Mutations in a nanobody against a Flavobacteriaceae thioredoxin family protein

The surface covered by this nanobody was made up of helical residues, a little strand and neighbouring loops, with acidic side chains scattered among hydrophobic ones. It belonged to a thioredoxin family protein from a Flavobacteriaceae bacterium. All structures and binding effects described here were computed, and none was measured at the bench.

Target sequence: MARFGDLIDIEVPVLLEFYIEQDEISNTMYPVLKDVANALGKKAKVIKIDLEKNNKLAEALRIKGAPTLMIYKRGEMKWRQSGDEDANSLIDRLKDFCEN

Starting nanobody: QVQLVESGGGLVQAGGSLRLSCAASGAVSSLSAMTWFRQAPGKEREFVAAVGLASGYATYLPSVKGRFTISRDNAKNTVYLQMSSLKPEDTAVYYCGGVDRSGWSYKDRYKYWGQGTQVTVSS

Here is the predicted structure of the unmutated complex.
């Protein structure tokens, strides 16, 4: 996997989902993230990170469970939440960071 | 602590319908999702459906997709399982589960369970 810093240090906001493979709750986030990506196109980036394959990163970010959602822009964390979220709420949050 | 109480089970003929309810109480803000599992005699507990409490999106066991619908009423901290076109193979004890928004392991996340409600589908 590319270095985490490279993934989050870009000019558009980055929405991250930390998920567990074959977790029934993480599966409910799939259509949410699809809707976000469709709505924002190239104005934002959506990245999914397998929590179990990235243990050291998860510990460094003090992730407490899945799904965990984060928004970064230019390498800085702008928001995080433990648990799921609806697409419209995520789109609205990402739009706040699309304009600079 | 979260407490879960199921209701709505019963005896129904094949082709019939039932609506199960699961009311959550206690520290309900700790939940990210609610689920339904079922267990027939001599079989392992089987996932049936889940709904994200914030997203409202649902996932289903393939064999029940199109026949069962999970829904939520966040104001009442209650989820429902509307079961239609019931078959004898749907006979089981149905368990409501609550999924903690934190924790890394399945055990730590899927730790709240109700007592179960019996669904019996006769031919």
């Amino acid at each position: 996997m590319a270095r985490f810093g490279d993934l989050i240090d870009i000019e558009v906001p980055v929405l991250l989902e930390f998920y567990i493979e074959q977790d029934e709750i993480s599966n409910t986030m799939y259509p949410v993230l699809k809707d976000v990506a469709n709505a924002l196109g190239k104005k934002a980036k959506v990245i999914k990170i397998d929590l179990e394959k990235n243990n050291k990163l998860a510990e460094a970010l003090r992730i407490k469970g899945a799904p965990t959602l984060m928004i970064y822009k230019r390498g800085e964390m702008k928001w995080r939440q433990s648990g799921d979220e609806d697409a419209n709420s995520l789109i609205d949050r990402l739009k706040d960071f699309c304009e600079n | 602590q979260v407490q879960l109480v199921e209701s709505g089970g019963g005896l129904v003929q094949a082709g019939g319908s039932l609506r199960l309810s699961c009311a959550a109480s206690g520290a309900v803000s700790s939940l990210s999702a609610m689920t339904w599992f079922r267990q027939a005699p001599g079989k392992e507990r089987e996932f049936v459906a889940a709904v994200g409490l914030a997203s409202g999106y649902a996932t289903y066991l393939p064999s029940v997709k199109g026949r069962f619908t999970i829904s939520r009423d966040n104001a009442k901290n209650t989820v429902y399982l509307q079961m239609s076109s019931l078959k004898p193979e749907d006979t089981a004890v149905y368990y409501c589960g609550g999924v903690d928004r934190s924790g890394w392991s399945y055990k730590d996340r899927y730790k709240y369970w109700g007592q179960g409600t019996q669904v019996t589908v006769s031919s």

Each design was made from, and compared with, the best one so far, called the template. All mutations were in the binder.

S32A+Y110R changed Ser32 in CDR1, which grazed target Ile25, Gly83 and Asp84, and Tyr110 in CDR3, which hydrogen-bonded to target Asp23 and Glu24. The predicted effect on binding was a probable impairment. No reliable pose emerged. Losing the tyrosine's bonds may have mattered, despite arginine's favourable charge, but neither mutation was tried alone.

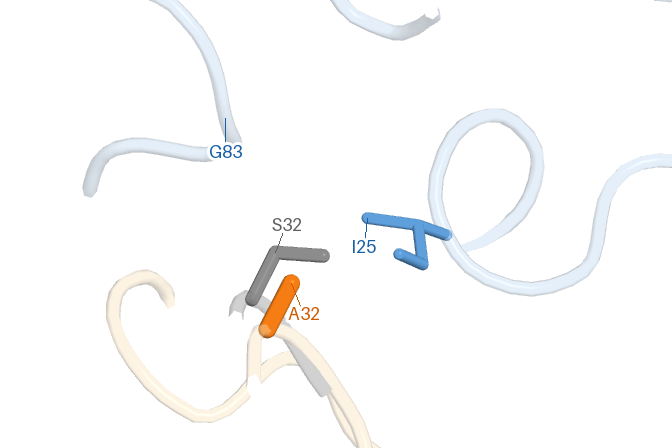
S32A beside target Ile25 and Gly83, with the old side chain gray, the new one orange and target residues blue. In every panel, a dashed line is a polar contact in that particular model; only those that persist from model to model count as bonds in the text.

G52E+Y106P replaced Gly52 in CDR2, lightly touching target Thr28 and Asp84, and Tyr106 in CDR3, at the edge of target Glu24. With both built in, the target was expected to find the nanobody a far looser partner. The complex could not be modelled with confidence. Glutamate may have been crowded or repelled by target Asp84, and proline may have distorted CDR3.

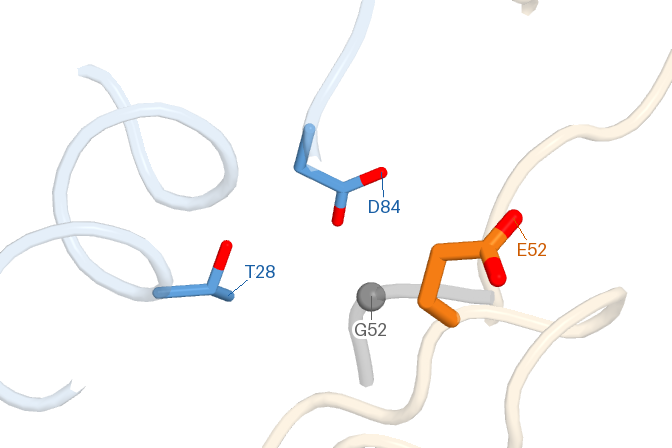
G52E with target Thr28 and Asp84.

A33V enlarged a CDR1 alanine that rested against target Ile25. With it applied, binding was predicted to persist about unchanged. Valine kept that contact. Binder Ala54 and Arg109 gained packing against target Glu85 and Ile25 respectively, while CDR3 lost contacts with target Lys64 and Ala58, so gains and losses may have cancelled. The mutation was not kept.

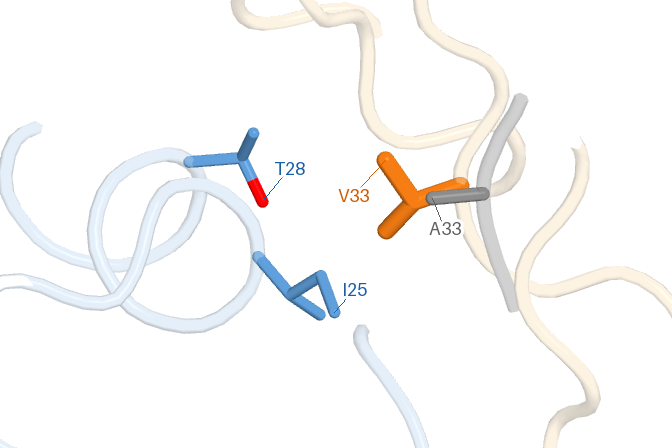
A33V with target Ile25 and Thr28.

A33R+L53I altered the same alanine over target Ile25, along with Leu53 in CDR2, which brushed target Asp84. Compared with the template, the pair was predicted to reduce affinity greatly. There was no dependable pose to inspect. A long, charged arginine against a hydrophobic side chain seemed the likelier cause, although the isoleucine could have contributed.

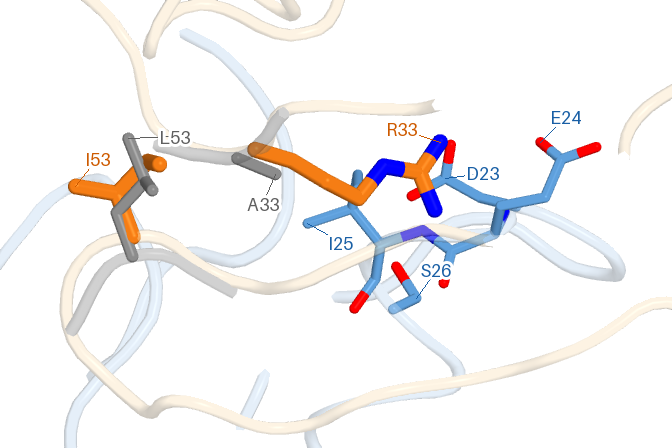
A33R+L53I laid onto the template's pose, with target Asp23, Glu24, Ile25 and Ser26.

R109V removed a CDR3 arginine that formed a salt bridge with target Asp23 and a hydrogen bond to the backbone of target Ala66. The modelling indicated impaired binding. The binder's placement became uncertain, but valine, being short and nonpolar, could have supplied neither interaction, which probably explained the loss.

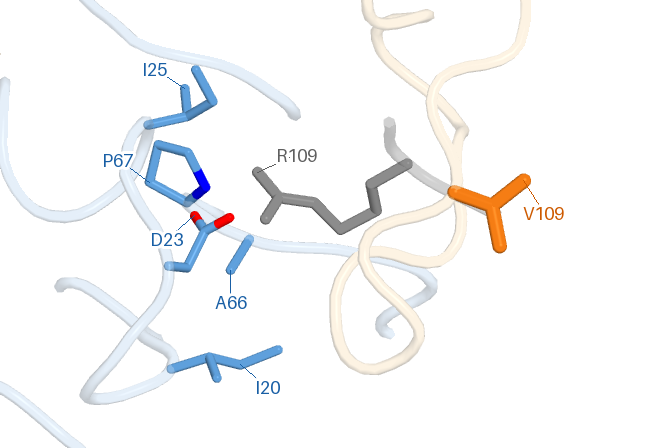
R109V among target Ile20, Asp23, Ile25, Ala66 and Pro67.

R109W put tryptophan in place of that same link to target Asp23 and Ala66. The computed verdict was a probable impairment, and a large one. Again no pose could be trusted. Tryptophan also lacked the positive charge, and its rigid bulk may have been why it fared worse than valine.

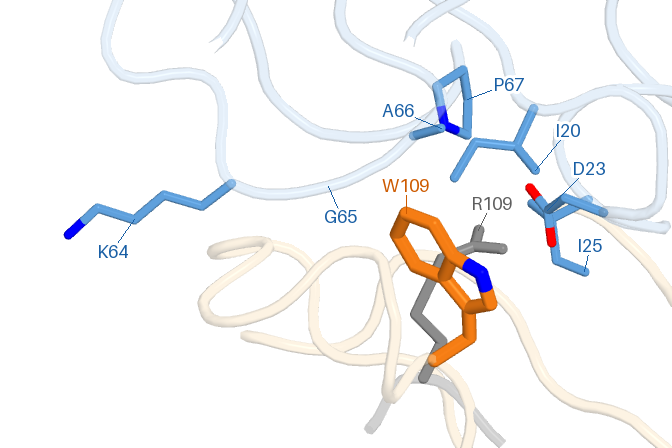
R109W with target Ile20, Asp23, Ile25 and Lys64 through Pro67.

S102V changed a CDR3 serine lying against target Lys64. The target was expected to find this nanobody an essentially unchanged partner. Valine lay against the same lysine, and binder Ala54 picked up target Glu85. The serine hydroxyl therefore seemed dispensable, and the template stayed as it was.

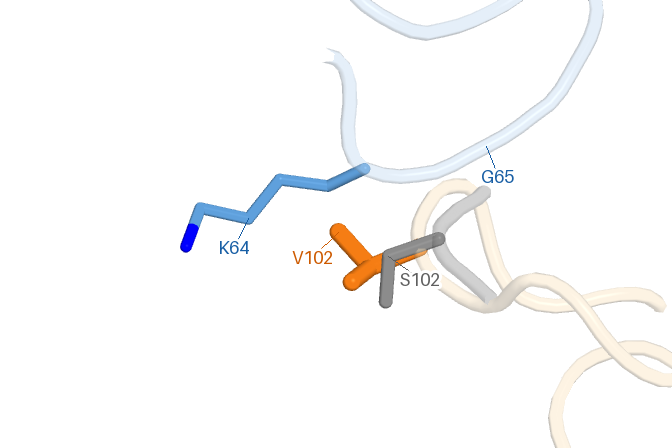
S102V beside target Lys64 and Gly65.

A33I set isoleucine where alanine met target Ile25. Once it was applied, predicted binding held about steady. The Ile25 contact remained, binder Ser32 gained hydrogen bonds to target Asp84, and binder Ala54 reached target Glu85. However, CDR3 gave up contacts with target Lys64 and the bond from its Tyr110 to target Asp23. As with valine, added bulk appeared to trade one part of the interface for another, and it was not adopted.

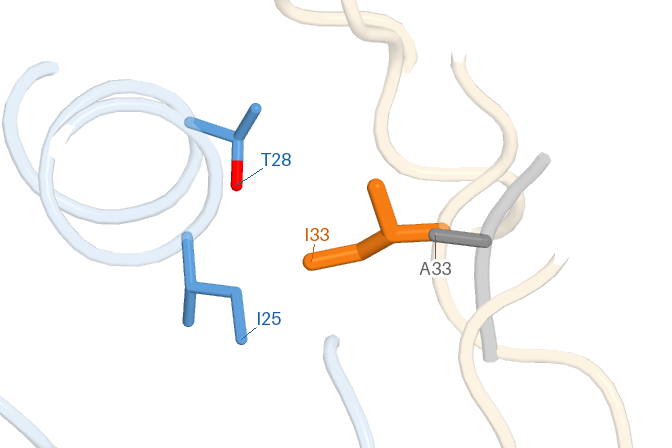
A33I with target Ile25 and Thr28.

R109N+Y110A replaced the CDR3 arginine that engaged target Asp23 and Ala66 and the tyrosine that bonded to target Asp23 and Glu24. Relative to the template, it was predicted to lower affinity. No convincing arrangement of the complex was found. The shorter, neutral side chains probably served this acidic patch poorly, in line with the other replacements of Arg109, though the tyrosine's share was unknown.

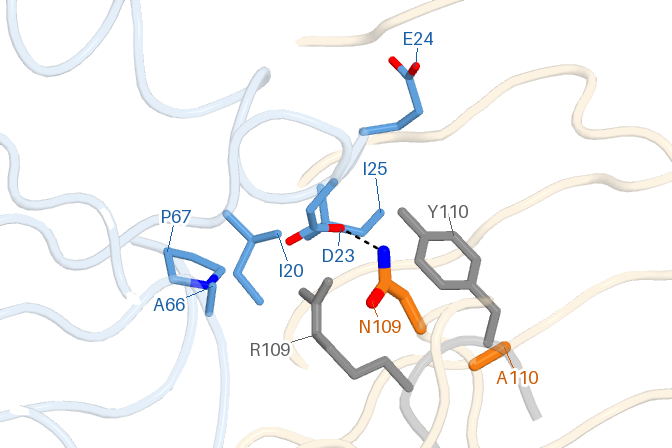
R109N+Y110A near target Ile20, Asp23, Glu24, Ile25, Ala66 and Pro67.

T35V+A54N changed Thr35 in CDR1, in marginal contact with target Ile25, and Ala54 in CDR2, which sat against target Asp84 and bonded to it through the binder's backbone. The calculation returned roughly unaltered binding. Valine stayed marginal, while asparagine kept the alanine's contacts and added a hydrogen bond to the backbone of Asp84. That bond brought no evident benefit, and the pair was dropped.

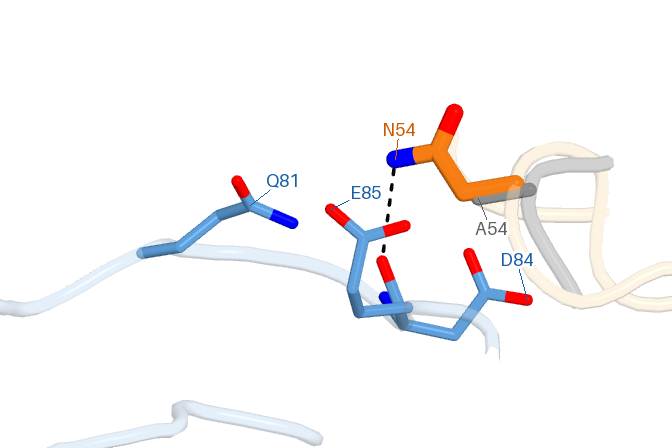
A54N from the paired design, with target Gln81, Asp84 and Glu85.

G52D+L53M altered adjacent CDR2 residues: the glycine that skimmed target Thr28 and Asp84, and the leucine that just reached Asp84. A probable impairment of binding was the prediction. The pose was unresolved. Both designs with an acid at binder position 52 had lost ground, suggesting repulsion or crowding near target Asp84, but each carried a second mutation.

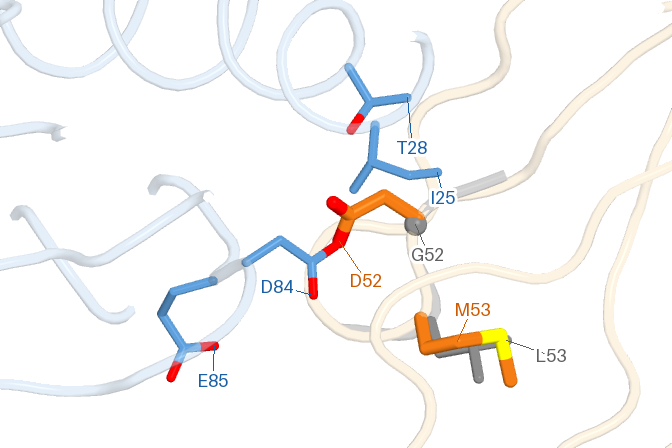
G52D+L53M laid onto the template's pose, with target Ile25, Thr28, Asp84 and Glu85.

A54N alone replaced the alanine held against target Asp84. In the prediction, the target found it neither a tighter nor a looser partner. The extra bond to the Asp84 backbone reappeared, perhaps only repaying the cost of taking water away from the amide. The result also implied that T35V had done little. The starting nanobody remained the template.

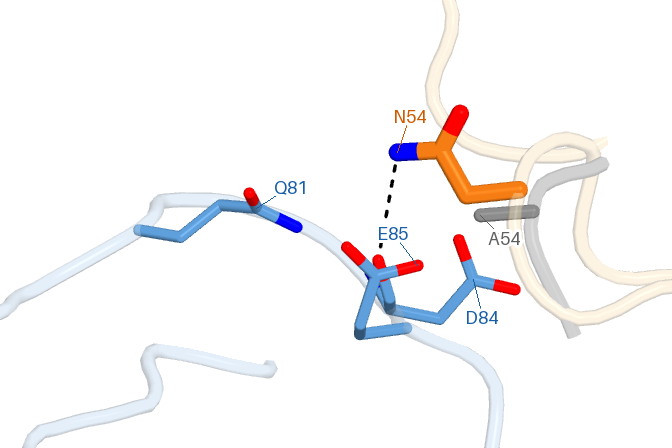
A54N alone, with target Gln81, Asp84 and Glu85.

A54Q placed a longer amide at that alanine, with its packing and backbone bond to target Asp84. When it was applied, binding was expected to strengthen. Glutamine kept both interactions and also lay against target Glu85, so its greater reach may have helped. Binder Thr59 gained a bond to the backbone of target Glu24. Binder Trp104 gained target Ile20 and Gly65 while losing Ala58 and its bond to Ile63, and binder Tyr110 lost its bond to target Asp23. This design became the template.

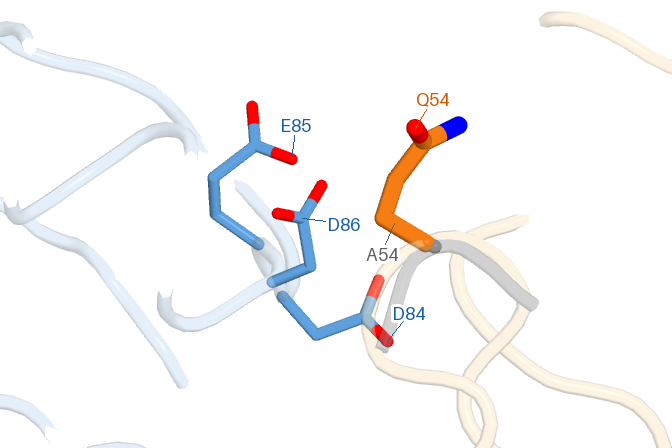
A54Q beside target Asp84, Glu85 and Asp86.

Q54D exchanged the new glutamine, lying against target Asp84 and Glu85, for aspartate. Compared with the template, it was predicted to cut affinity sharply. The binder could no longer be placed reliably. Since the similarly sized asparagine had been tolerated, the likely fault was a negative charge facing an acidic loop.

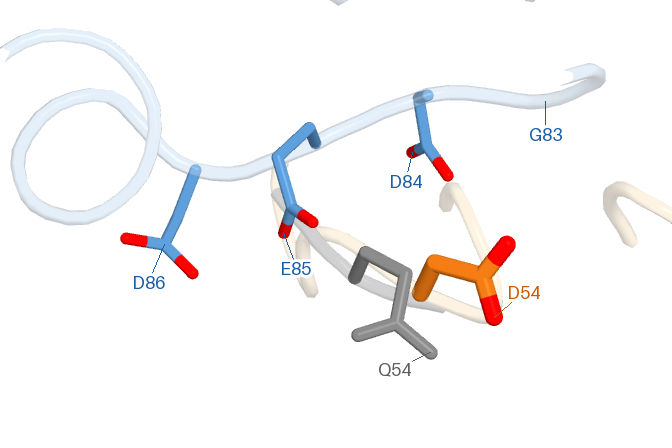
Q54D with target Gly83, Asp84, Glu85 and Asp86.

Y57P+Y106W changed Tyr57 in CDR2, which covered target Thr28, Pro31 and Val32 and hydrogen-bonded to target Asp35, and Tyr106, which grazed target Asp23 and Glu24. The modelling indicated severely impaired binding. No credible pose remained. Proline could replace neither the ring nor the hydroxyl along the target helix and may have disturbed the backbone, although the tryptophan's effect was not separated.

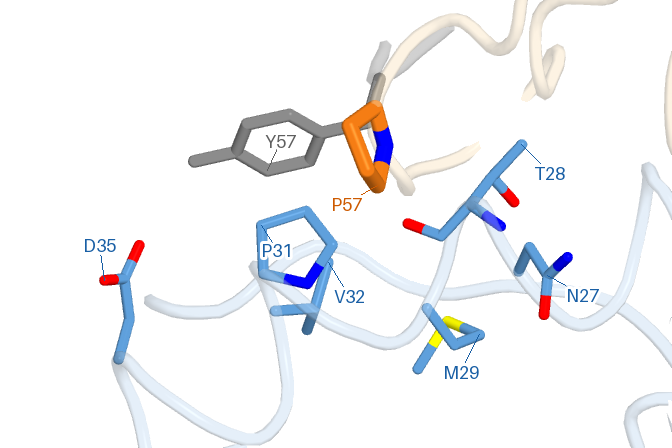
Y57P laid onto the template's pose, with target Asn27, Thr28, Met29, Pro31, Val32 and Asp35.

S102Y enlarged the CDR3 serine, which in this template only brushed target Lys64 and Gly65. Its computed effect on binding was a probable impairment. Tyrosine settled against Lys64, binder Trp104 regained its Ala58 contact and Ile63 bond on the target, and binder Arg109 met target Ala66. Meanwhile binder Gln54, Thr59 and Val99 lost contacts with target Glu85, Glu24 and Ile25 respectively. Valine had been tolerated here, so the larger ring may have shifted the binder.

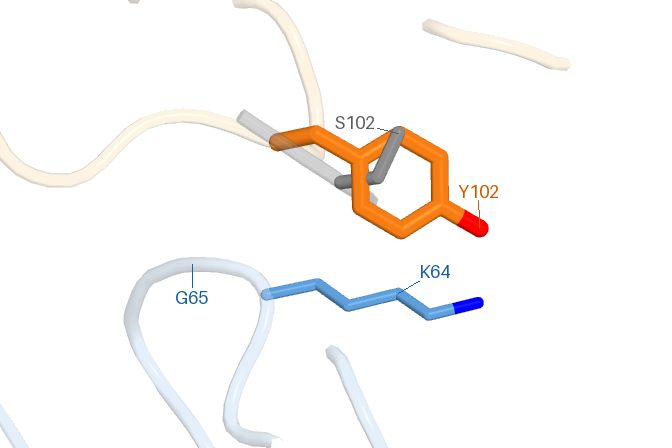
S102Y beside target Lys64 and Gly65.

A33G+D100E removed the methyl group resting on target Ile25 and lengthened Asp100, a CDR3 residue with no consistent target contact. With both engineered in, the target was predicted to find the nanobody a far tighter partner. Gly33 scarcely reached Ile25, and Glu100 still made no lasting contact. Elsewhere, binder Ser55 gained a hydrogen bond to target Thr28, binder Arg101 and Tyr106 met target Gly83 and Ile20 respectively, and binder Thr59 lost its bond to the target Glu24 backbone. The loops may have seated better, but contacts at the mutated sites did not explain the gain, and neither mutation could be credited alone. Both were kept.

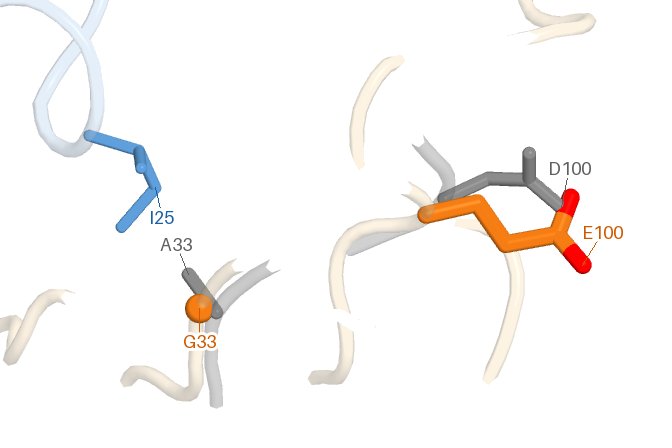
A33G+D100E with target Ile25.

The best design overall was A33G+A54Q+D100E, predicted to bind far better than the starting nanobody.

Final nanobody: QVQLVESGGGLVQAGGSLRLSCAASGAVSSLSGMTWFRQAPGKEREFVAAVGLQSGYATYLPSVKGRFTISRDNAKNTVYLQMSSLKPEDTAVYYCGGVERSGWSYKDRYKYWGQGTQVTVSS

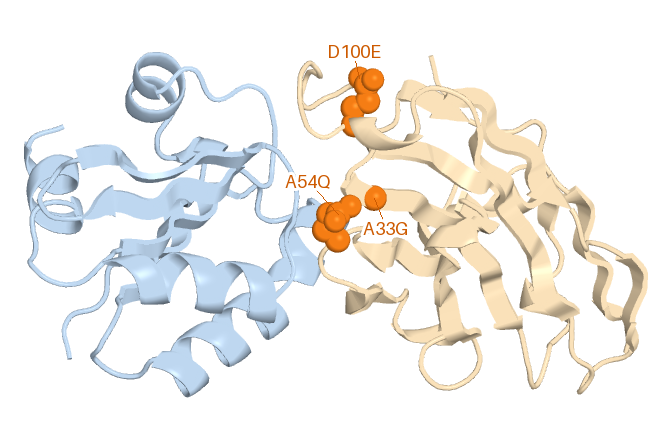
The whole final complex, with the target pale blue, the binder pale orange and side chains that differ from the start as orange spheres.

Taken together, the predictions favoured neutral, polar side chains in CDR2 facing target Asp84 and Glu85. Binder Gln54 reached both, while Ser55 and the backbone of positions 53 to 55 hydrogen-bonded to Asp84. Along the target helix, they favoured keeping the ring and hydroxyl of binder Tyr57, supported by Phe47 and Thr59 at target Glu24 and hydrophobic Val99 at target Ile25. In CDR3, they favoured positively charged Arg109 opposite target Asp23. Binder Gly103 bonded to the backbone of target Lys64, Arg101 to that of target Ser82, and aromatic Trp104 and Tyr106 covered target Ile20. Small residues suited binder position 102, and Gly33 with Glu100 was favoured as a pair.

The clearest things the predictions disfavoured were aspartate at binder position 54, tyrosine at 102 and replacement of Arg109. Acids at 52, arginine at 33, proline at 57 or 106 and replacement of Tyr110 also looked best avoided, although each was seen only alongside another mutation.